The target is the acetolactate synthase small subunit.

Target sequence: MARHTLSVLVEDVPGVLTRVASLFARRAFNINSLAVGPTEVAGMSRITVVVEAEEELLEQVTKQLNKLINVIKIVELTTEQSVQRDHILIKVRADAATRLQVTQAADLFRASVVDVATDSLIIEATGTPEKLSALLSVLEPFGVREIVQSGTLAIGRGAKSMSDRALRSA

Starting minibinder sequence: DEREEILELLGEAEELLHEKGSPYISLFLNNVPYSVTFQAYGKGIYIARTAESLEELRRALEESVEYLRQ

The predicted pose of the binder on its target:
Amino acid sequence: MARHTLSVLVEDVPGVLTRVASLFARRAFNINSLAVGPTEVAGMSRITVVVEAEEELLEQVTKQLNKLINVIKIVELTTEQSVQRDHILIKVRADAATRLQVTQAADLFRASVVDVATDSLIIEATGTPEKLSALLSVLEPFGVREIVQSGTLAIGRGAKSMSDRALRSA
Amino acid sequence: DEREEILELLGEAEELLHEKGSPYISLFLNNVPYSVTFQAYGKGIYIARTAESLEELRRALEESVEYLRQ
């Protein structure tokens, strides 16, 4: 069983997420993350799904996804051929004695302080799961009070895009 | 199971968000805390919830859907 990232280009209509997600839910997939949002083309959205599955099962679901009327294109994105990023907000305990140290630790990861309170900071970062895990490890000794991490966004490297009409014509 | 219920609630939220604008939805299930975020593009709607279990996430999603119906 391996991790796969699928990018699914869809028409932005009510119910499309339900139809796409139900195909994964009815099978032995472990969904690690899911993200849906508009694209550069009005009326088109992208669903990015990270799943753990056997290759044969993933091929079957991909065929079924391609049959859905609102699905325009599906691409599996590999780590080598894509840029993949998570986003995280971390609330960290920080008082007058530790605030500078927390800020310095965040700076080493090029993360940003986005909120300052009497006894806490909120740190914002974008990166791979490995980078974000490392950031959390460095912040843990100060006291991590709250975490929110996004589903993965992913996009293929290079000049071609999923909406490229040259890829759709024979 | 709980994952199926979570995905069904996400679909319901997506339909409700479409009434307001183009949806942004983010779900993180790789490890606890689990999280879900909903936005309607350009409409100032932002809902973010976290959970330490799938049952807690399901309840948070039910609350979020009810809020969106208003």
């Amino acid at each position: 069983m391996a991790r796969h990232t699928l990018s699914v280009l869809v028409e932005d209509v009510p119910g499309v997420l339900t139809r796409v997600a139900s195909l994964f839910a009815r099978r032995a997939f472990n969904i690690n993350s899911l993200a849906v949002g508009p694209t550069e083309v009005a009326g088109m959205s992208r669903i990015t799904v990270v799943v753990e599955a056997e290759e044969e099962l993933l091929e079957q679901v991909t065929k079924q996804l391609n049959k859905l009327i609102n699905v325009i294109k599906i691409v599996e994105l590999t780590t080598e051929q894509s840029v993949q990023r998570d986003h995280i907000l971390i609330k960290v305990r920080a008082d007058a004695a530790t605030r500078l140290q927390v800020t310095q630790a965040a700076d080493l990861f090029r993360a940003s302080v986005v909120d300052v309170a009497t006894d806490s900071l909120i740190i914002e970062a974008t990166g791979t799961p490995e980078k974000l895990s490392a950031l959390l490890s460095v912040l843990e000794p100060f006291g991590v009070r709250e975490i929110v991490q996004s589903g993965t966004l992913a996009i293929g490297r290079g000049a071609k895009s999923m909406s490229d009409r040259a890829l759709r014509s024979a | 199971d709980e994952r199926e219920e979570i995905l069904e609630l996400l679909g319901e939220a997506e339909e409700l968000l479409h009434e307001k604008g183009s949806p942004y939805i983010s779900l993180f299930l790789n490890n606890v805390p689990y999280s879900v975020t909903f936005q309607a593009y350009g409409k100032g709607i932002y809902i973010a919830r976290t959970a330490e279990s799938l049952e807690e996430l399901r309840r948070a999603l039910e609350e979020s859907v009810e809020y969106l119906r208003q």

All structures and outcomes described here are computed predictions, and none has been measured in an experiment.

## Variant 1: Y24E

For this binder, Y24E is predicted to be binding-neutral. Y24, on the binder's first strand, only grazes target V36 and G37, and glutamate does the same. The aromatic ring appears to contribute little that a charged side chain cannot replace. The starting design remains the parent sequence.

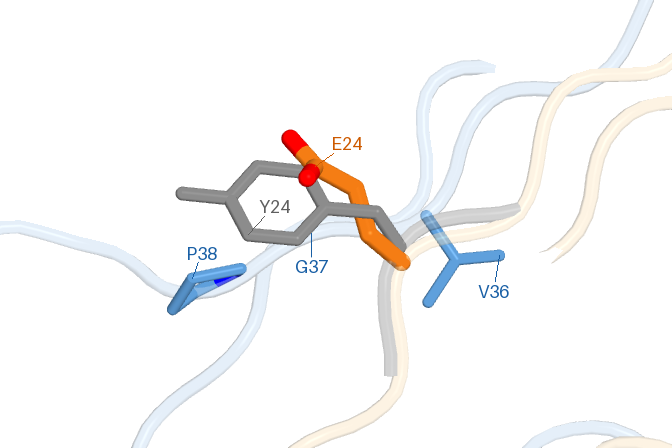
Y24E beside target V36, G37 and P38, with the old side chain in gray, the new one in orange and target residues in blue. Each close-up shows one of several predicted models, with close polar atoms joined by dashes; only those that persist from model to model count as bonds in the text.

## Variant 2: L10I

The predicted effect of L10I on binding, judged against the parent sequence, is neutral. Leucine at this position in the binder's first helix brushes target L17, while isoleucine packs against it. Elsewhere, the backbone of binder G11 gains a hydrogen bond to target T18, and binder L29 settles against target N32. These additions bring no clear advantage, so L10 stays.

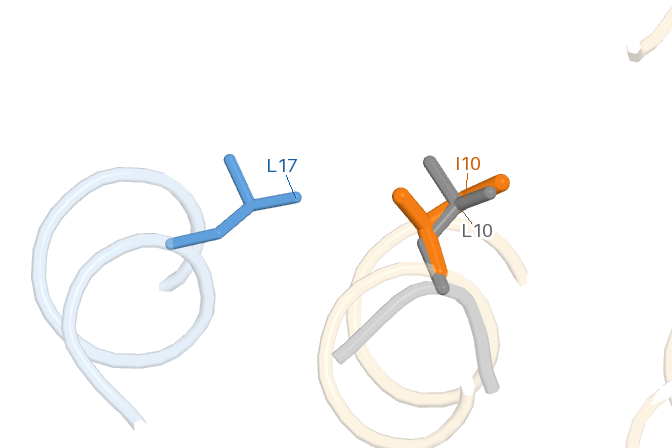
L10I shown with target L17.

## Variant 3: L10E

Versus the parent sequence, the L10E variant is probably a far weaker binder. No reliable bound arrangement emerges, so its contacts cannot be described. Although leucine makes only slight contact with target L17, its tolerance of isoleucine but not glutamate suggests a hydrophobic setting where a carboxylate is costly to bury. The mutation is discarded.

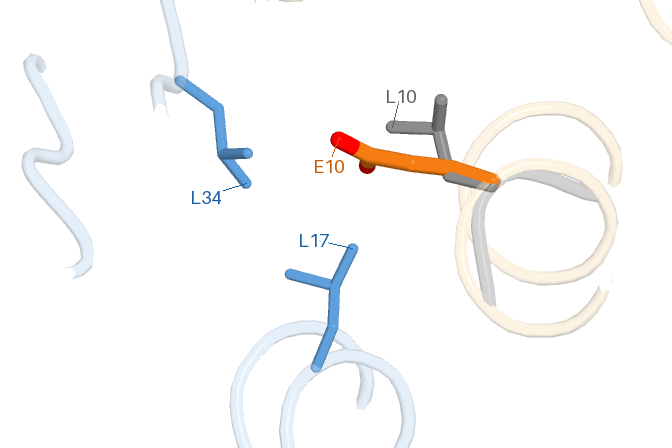
L10E overlaid on the parent's pose, with target L17 and L34.

## Variant 4: E14H

The E14H variant's predicted affinity rises above that of the parent sequence. In the binder's first helix, E14 packs against target P14 and L17 and hydrogen-bonds to the backbone of target G15. Histidine keeps only the L17 contact. Meanwhile, binder E15 and the backbone of binder G11 gain hydrogen bonds to target T18, binder L29 packs against target N32, and binder S22 loses its bond to target D12.

A largely neutral ring may sit more comfortably than a carboxylate between the target's hydrophobic L17 and acidic D12. The G11 and L29 contacts are unlikely to be the whole explanation, since they also appear with L10I. E14H is carried forward.

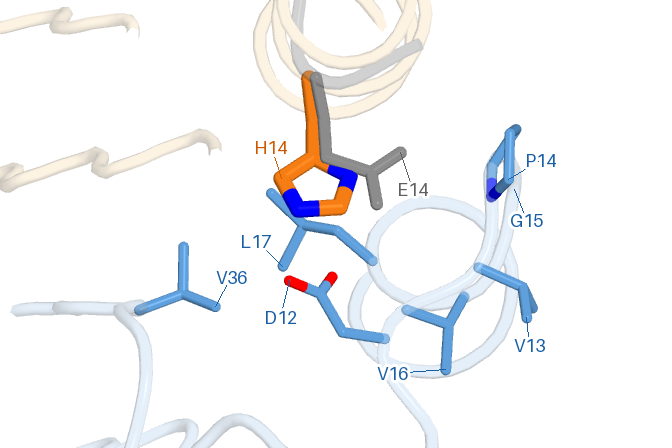
E14H among target D12, P14, G15, L17 and their neighbors.

## Variant 5: F28Y

For the F28Y variant, the predicted binding affinity holds steady. Both rings pack against target Q149 and S150 from the binder's first strand, and the added hydroxyl finds no hydrogen-bond partner on the target. Binder E15 loses its bond to target T18, and binder L29 its packing on target N32, at no evident cost. F28 is retained.

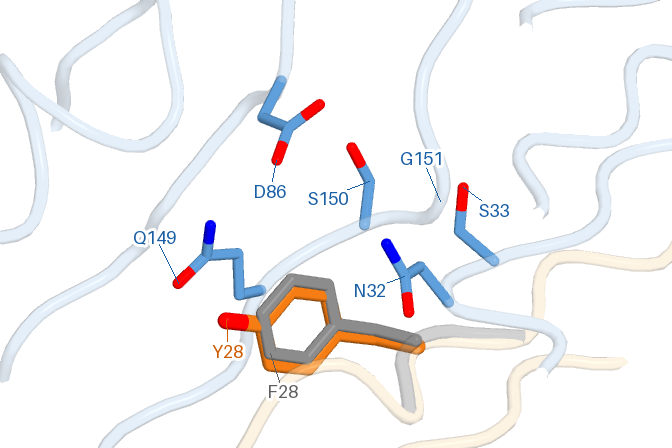
F28Y near target N32, Q149, S150 and G151.

## Variant 6: I25R

For this binder, I25R is predicted to hinder binding severely. Binder I25, on the first strand, pairs with target V36 through backbone hydrogen bonding and also packs against it. With arginine, no dependable complex is predicted. A β-branched, hydrophobic residue suits strand pairing beside a valine, and a long, charged one probably disrupts that fit. The parent keeps I25.

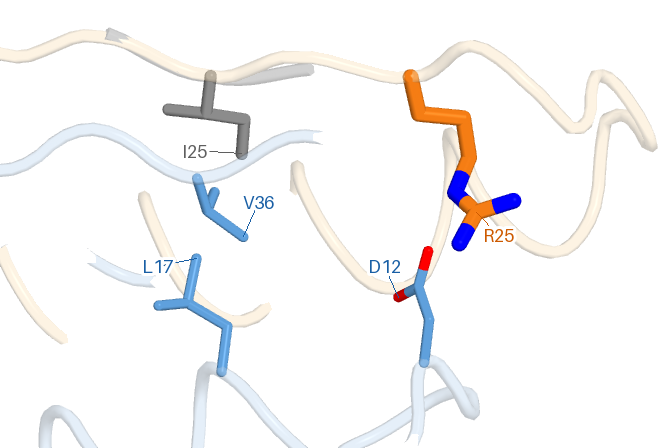
I25R superimposed on the parent's pose, with target D12, L17 and V36.

## Variant 7: T50R

Judged against the parent sequence, the effect of T50R is a reduction in predicted binding. T50, on the binder's third strand, packs against target V148. Arginine lies against target E146 instead, but forms no salt bridge despite the opposite charges. It may simply be too long for the space beside V148, and it is not adopted.

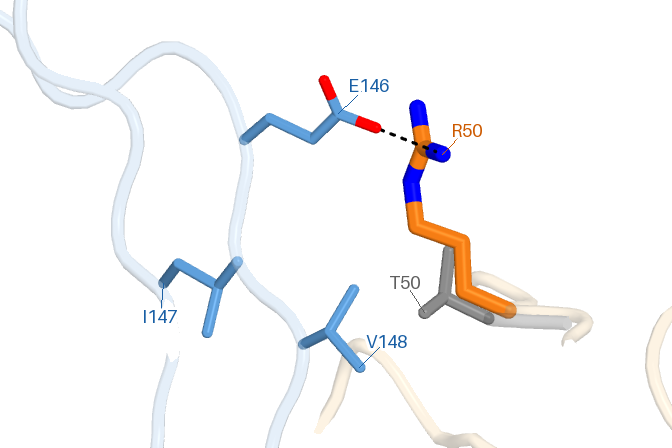
T50R alongside target E146, I147 and V148.

## Variant 8: T50N

Versus the parent sequence, the T50N variant is probably an equally good binder. Asparagine also gives up the packing on target V148, but it hydrogen-bonds to the backbone of target I147, and binder S35 now packs against V148. This compensation may explain why a compact polar residue is tolerated where arginine is not. T50 stays.

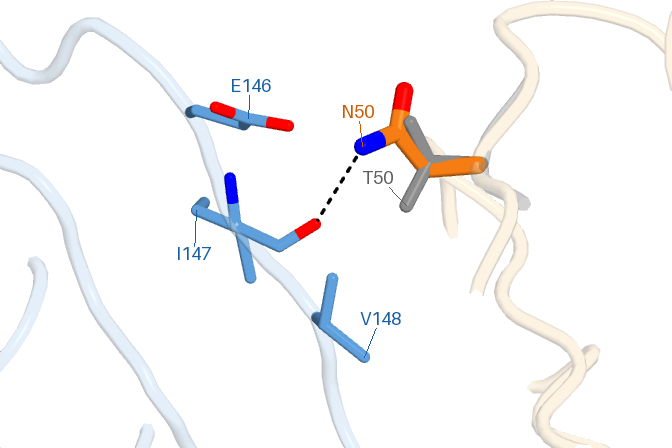
T50N alongside target E146, I147 and V148.

## Variant 9: E4L

The E4L variant's affinity probably stays level with that of the parent sequence. Near the start of the binder's first helix, glutamate and leucine both rest against target A25. An alanine offers little surface to cover, which may be why extra hydrophobicity earns nothing here. The parent is unchanged.

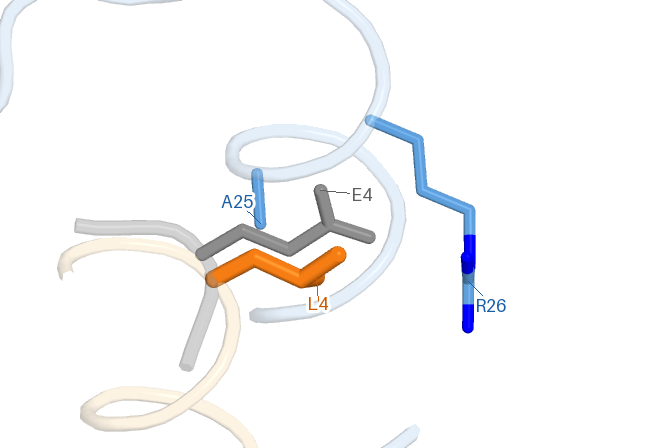
E4L next to target A25 and R26.

## Variant 10: S35W

For the S35W variant, the predicted binding affinity declines sharply. S35, on the binder's second strand, hydrogen-bonds to the backbone of target Q149. Tryptophan loses that bond and spreads across target V148, Q149 and S150. Touching more of the target is not enough: the indole probably crowds a close approach and leaves a backbone polar group unpaired. Serine is kept.

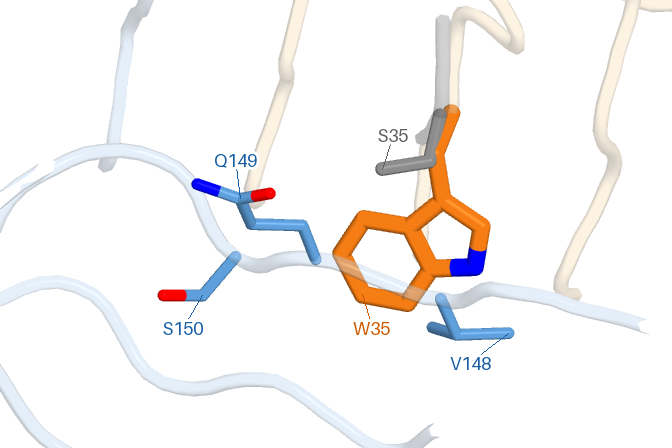
S35W against target V148, Q149 and S150.

## Variant 11: E4Q

For this binder, E4Q is binding-neutral in the prediction. Glutamine preserves the first helix's packing against target A25, while binder E15 loses its hydrogen bond to target T18. Together with E4L, this suggests that the negative charge at binder position 4 is dispensable. With nothing gained, E4 remains.

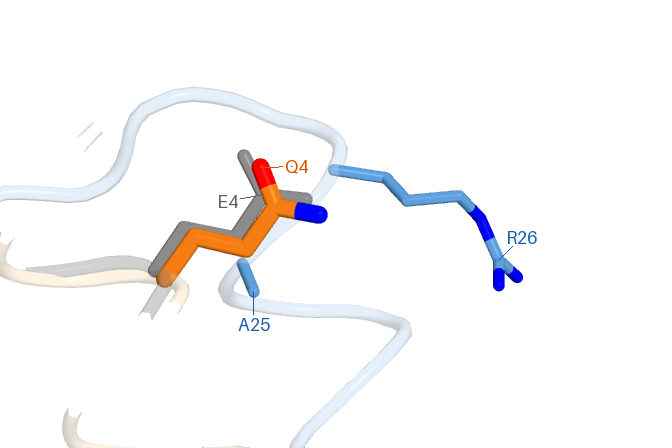
E4Q next to target A25 and R26.

## Variant 12: Y24V

The effect of Y24V on binding, judged against the parent sequence, is a predicted improvement. In the current parent, Y24 packs against target V36, whereas valine only skims target V36, G37 and P38. Binder R3 gains a hydrogen bond to target N30, and binder E15 loses its bond to target T18.

The local contacts do not explain the gain. Valine favors β-strand geometry and may steady the binder strand that pairs with the target, a benefit glutamate would not have offered. Y24V joins E14H in the parent sequence.

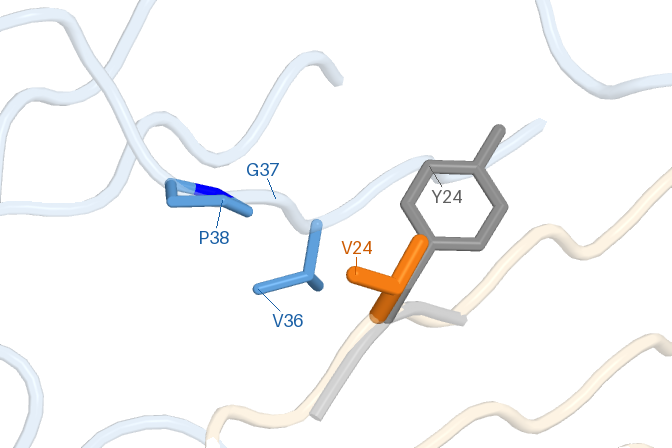
Y24V beside target V36, G37 and P38.

## Variant 13: H18F

Versus the parent sequence, the H18F variant is probably the weaker binder. From the binder's first helix, H18 packs against the target loop residues D12, V13 and P14, and hydrogen-bonds to both the side chain and backbone of D12. Phenylalanine reproduces the packing but has no polar ring atoms. The missing hydrogen bonds are the likely cost in this parent, and H18 stays.

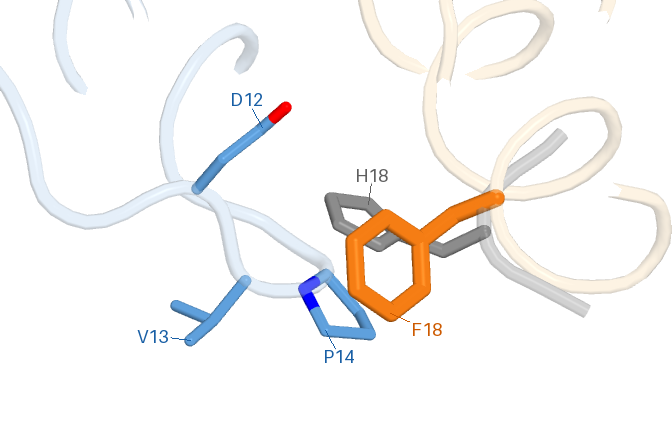
H18F facing target D12, V13 and P14.

## Variant 14: N31R+Y41L+A48T

The N31R+Y41L+A48T variant's affinity probably rises above that of the parent sequence. None of the original residues contacts the target consistently, but each replacement does. R31 reaches from a binder loop to hydrogen-bond with target Q149. L41, on the binder's second strand, packs against target P38, and T48, on the third, packs against target V148.

The pairings make chemical sense, with a long hydrogen-bond donor meeting an amide and aliphatic groups meeting nonpolar side chains. Because the mutations arrive together, none can be credited alone. All three are carried forward.

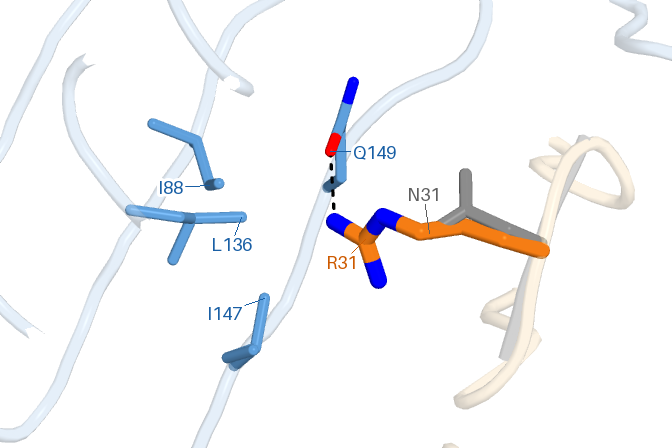
N31R with target I88, L136, I147 and Q149.

## Variant 15: F28Y

For the F28Y variant of the updated parent, the predicted binding affinity holds steady. Tyrosine again lies against target Q149 and S150, just as phenylalanine does. Even with binder R31 now engaging Q149, the hydroxyl adds no interaction, suggesting that the shared ring does the work. F28 remains.

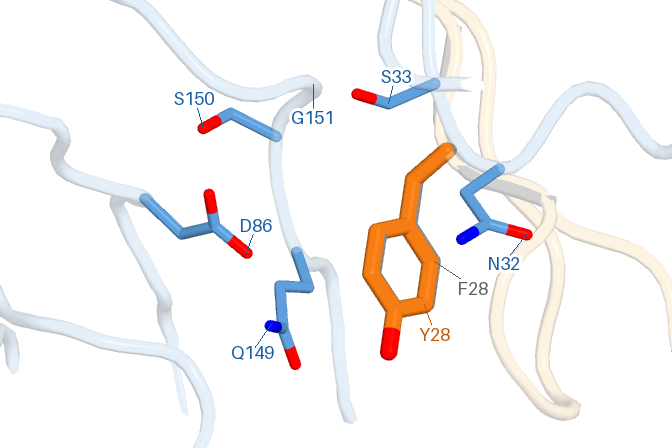
F28Y near target N32, Q149, S150 and G151.

## Variant 16: H18F+K20Y+F28Y

For this binder, H18F+K20Y+F28Y is predicted to leave binding about the same. Binder F18 keeps its packing on target D12, V13 and P14 but lacks histidine's hydrogen bonds. Binder H14 also loses a bond that it makes to D12 in the current parent. Position 20, in the binder's first helix, has no lasting target contact as lysine or tyrosine, and binder Y28 packs like F28.

Binder L10, however, gains packing against target L17 and L34, which may offset the polar losses. Both the parent and the accompanying mutations differ from the earlier H18F test, so the source of this tolerance cannot be isolated. None of these mutations is kept.

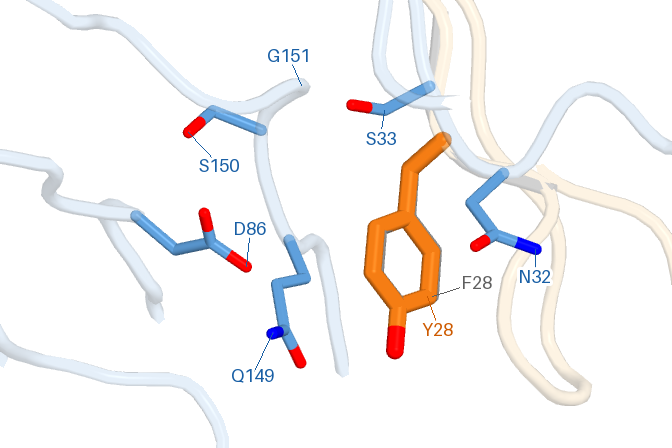
The F28Y mutation of this variant, near target N32, Q149, S150 and G151.

## Variant 17: P23R

The modelled effect of P23R on binding, relative to the parent sequence, is a reduction. Proline, on the binder's first strand, lightly contacts target D12, V36, G37 and P38. Arginine forms a salt bridge with D12, and binder E15 gains a hydrogen bond to the backbone of target G15. However, binder H18 loses its packing on D12 and its bond to that side chain, and binder L41 leaves target P38.

The salt bridge seems to displace existing interactions, and removing proline may also loosen the backbone. P23 is retained.

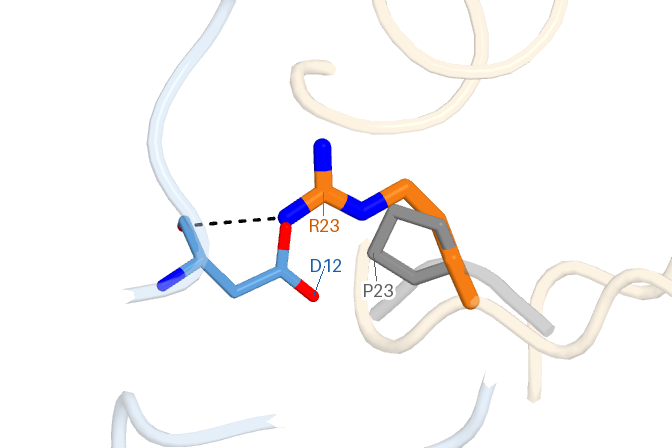
P23R shown with target D12.

## Variant 18: S35T

Versus the parent sequence, the S35T variant is expected to bind about equally well. Threonine keeps the second strand's hydrogen bond to the backbone of target Q149 and adds packing against target V148. The contrast with tryptophan suggests that this site needs a small residue with a hydroxyl, with room for an extra methyl group. S35 stays.

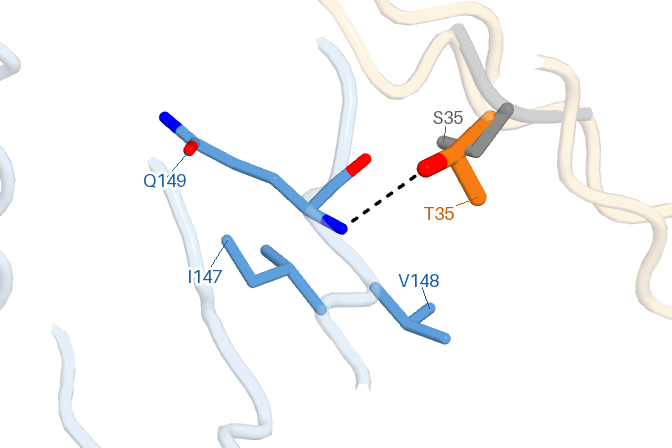
S35T against target I147, V148 and Q149.

## Variant 19: E4N

The E4N variant's affinity probably stays level with that of the parent sequence. Asparagine maintains the packing against target A25 and adds a hydrogen bond to its backbone. At the end of the binder helix, such a bond may merely replace one made with water. E4 is kept.

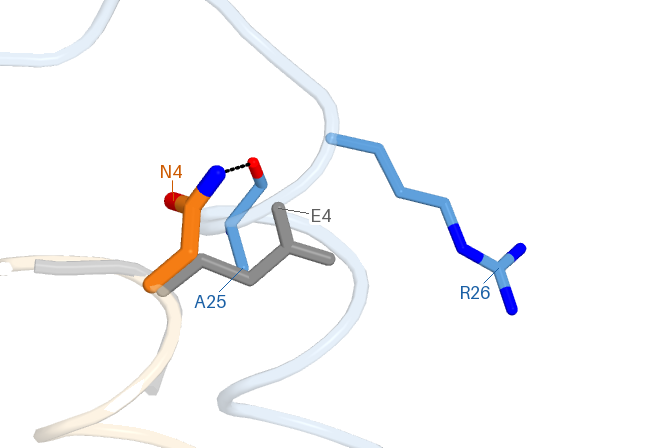
E4N next to target A25 and R26.

## The final design and the target's preferences

The best design overall is variant 14, which carries E14H+Y24V+N31R+Y41L+A48T. It has a confidently modelled interface and is predicted to bind far better than the starting design.

Final sequence: DEREEILELLGEAHELLHEKGSPVISLFLNRVPYSVTFQALGKGIYITRTAESLEELRRALEESVEYLRQ

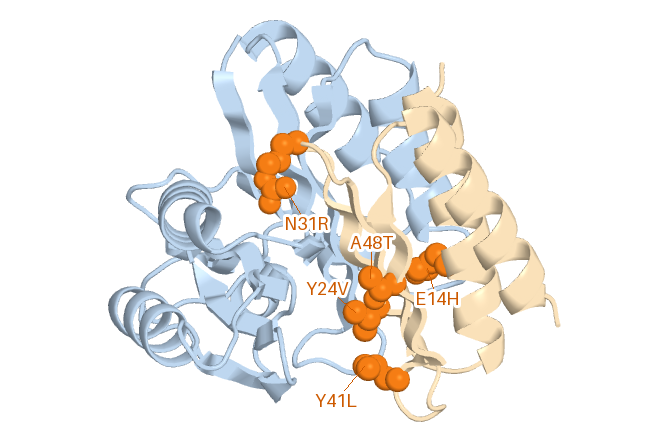
The whole final complex, with the target in pale blue, the binder in pale orange and side chains that differ from the start as orange spheres.

The predictions favor a binder that pairs along the target's strand edge. Binder I25 and L27 make backbone hydrogen bonds and hydrophobic contacts with target V36 and L34, respectively, and binder L29 and N30 continue the pairing at target N32. Valine is favored at binder position 24, perhaps for its strand preference.

Along the binder's first helix, the predictions favor nonpolar residues toward the target's helical surface, with L7 against target A21, A25 and I31, and leucine or isoleucine at position 10 near target L17. Toward the target's D12 loop, they favor histidines at binder positions 14 and 18, which combine packing with hydrogen bonding. Binder position 4 accepts every replacement tried.

Around target I147 to S150, the favored binder residues are phenylalanine or tyrosine at 28, serine or threonine at 35, and a compact polar residue at 50. Binder R31, L41 and T48, as a set, extend the interface to target Q149, P38 and V148.

The predictions most strongly disfavor glutamate at binder position 10, arginine at 25 and tryptophan at 35. They also disfavor arginine at 23 or 50, even though each reaches an acidic target residue, and phenylalanine introduced alone at 18.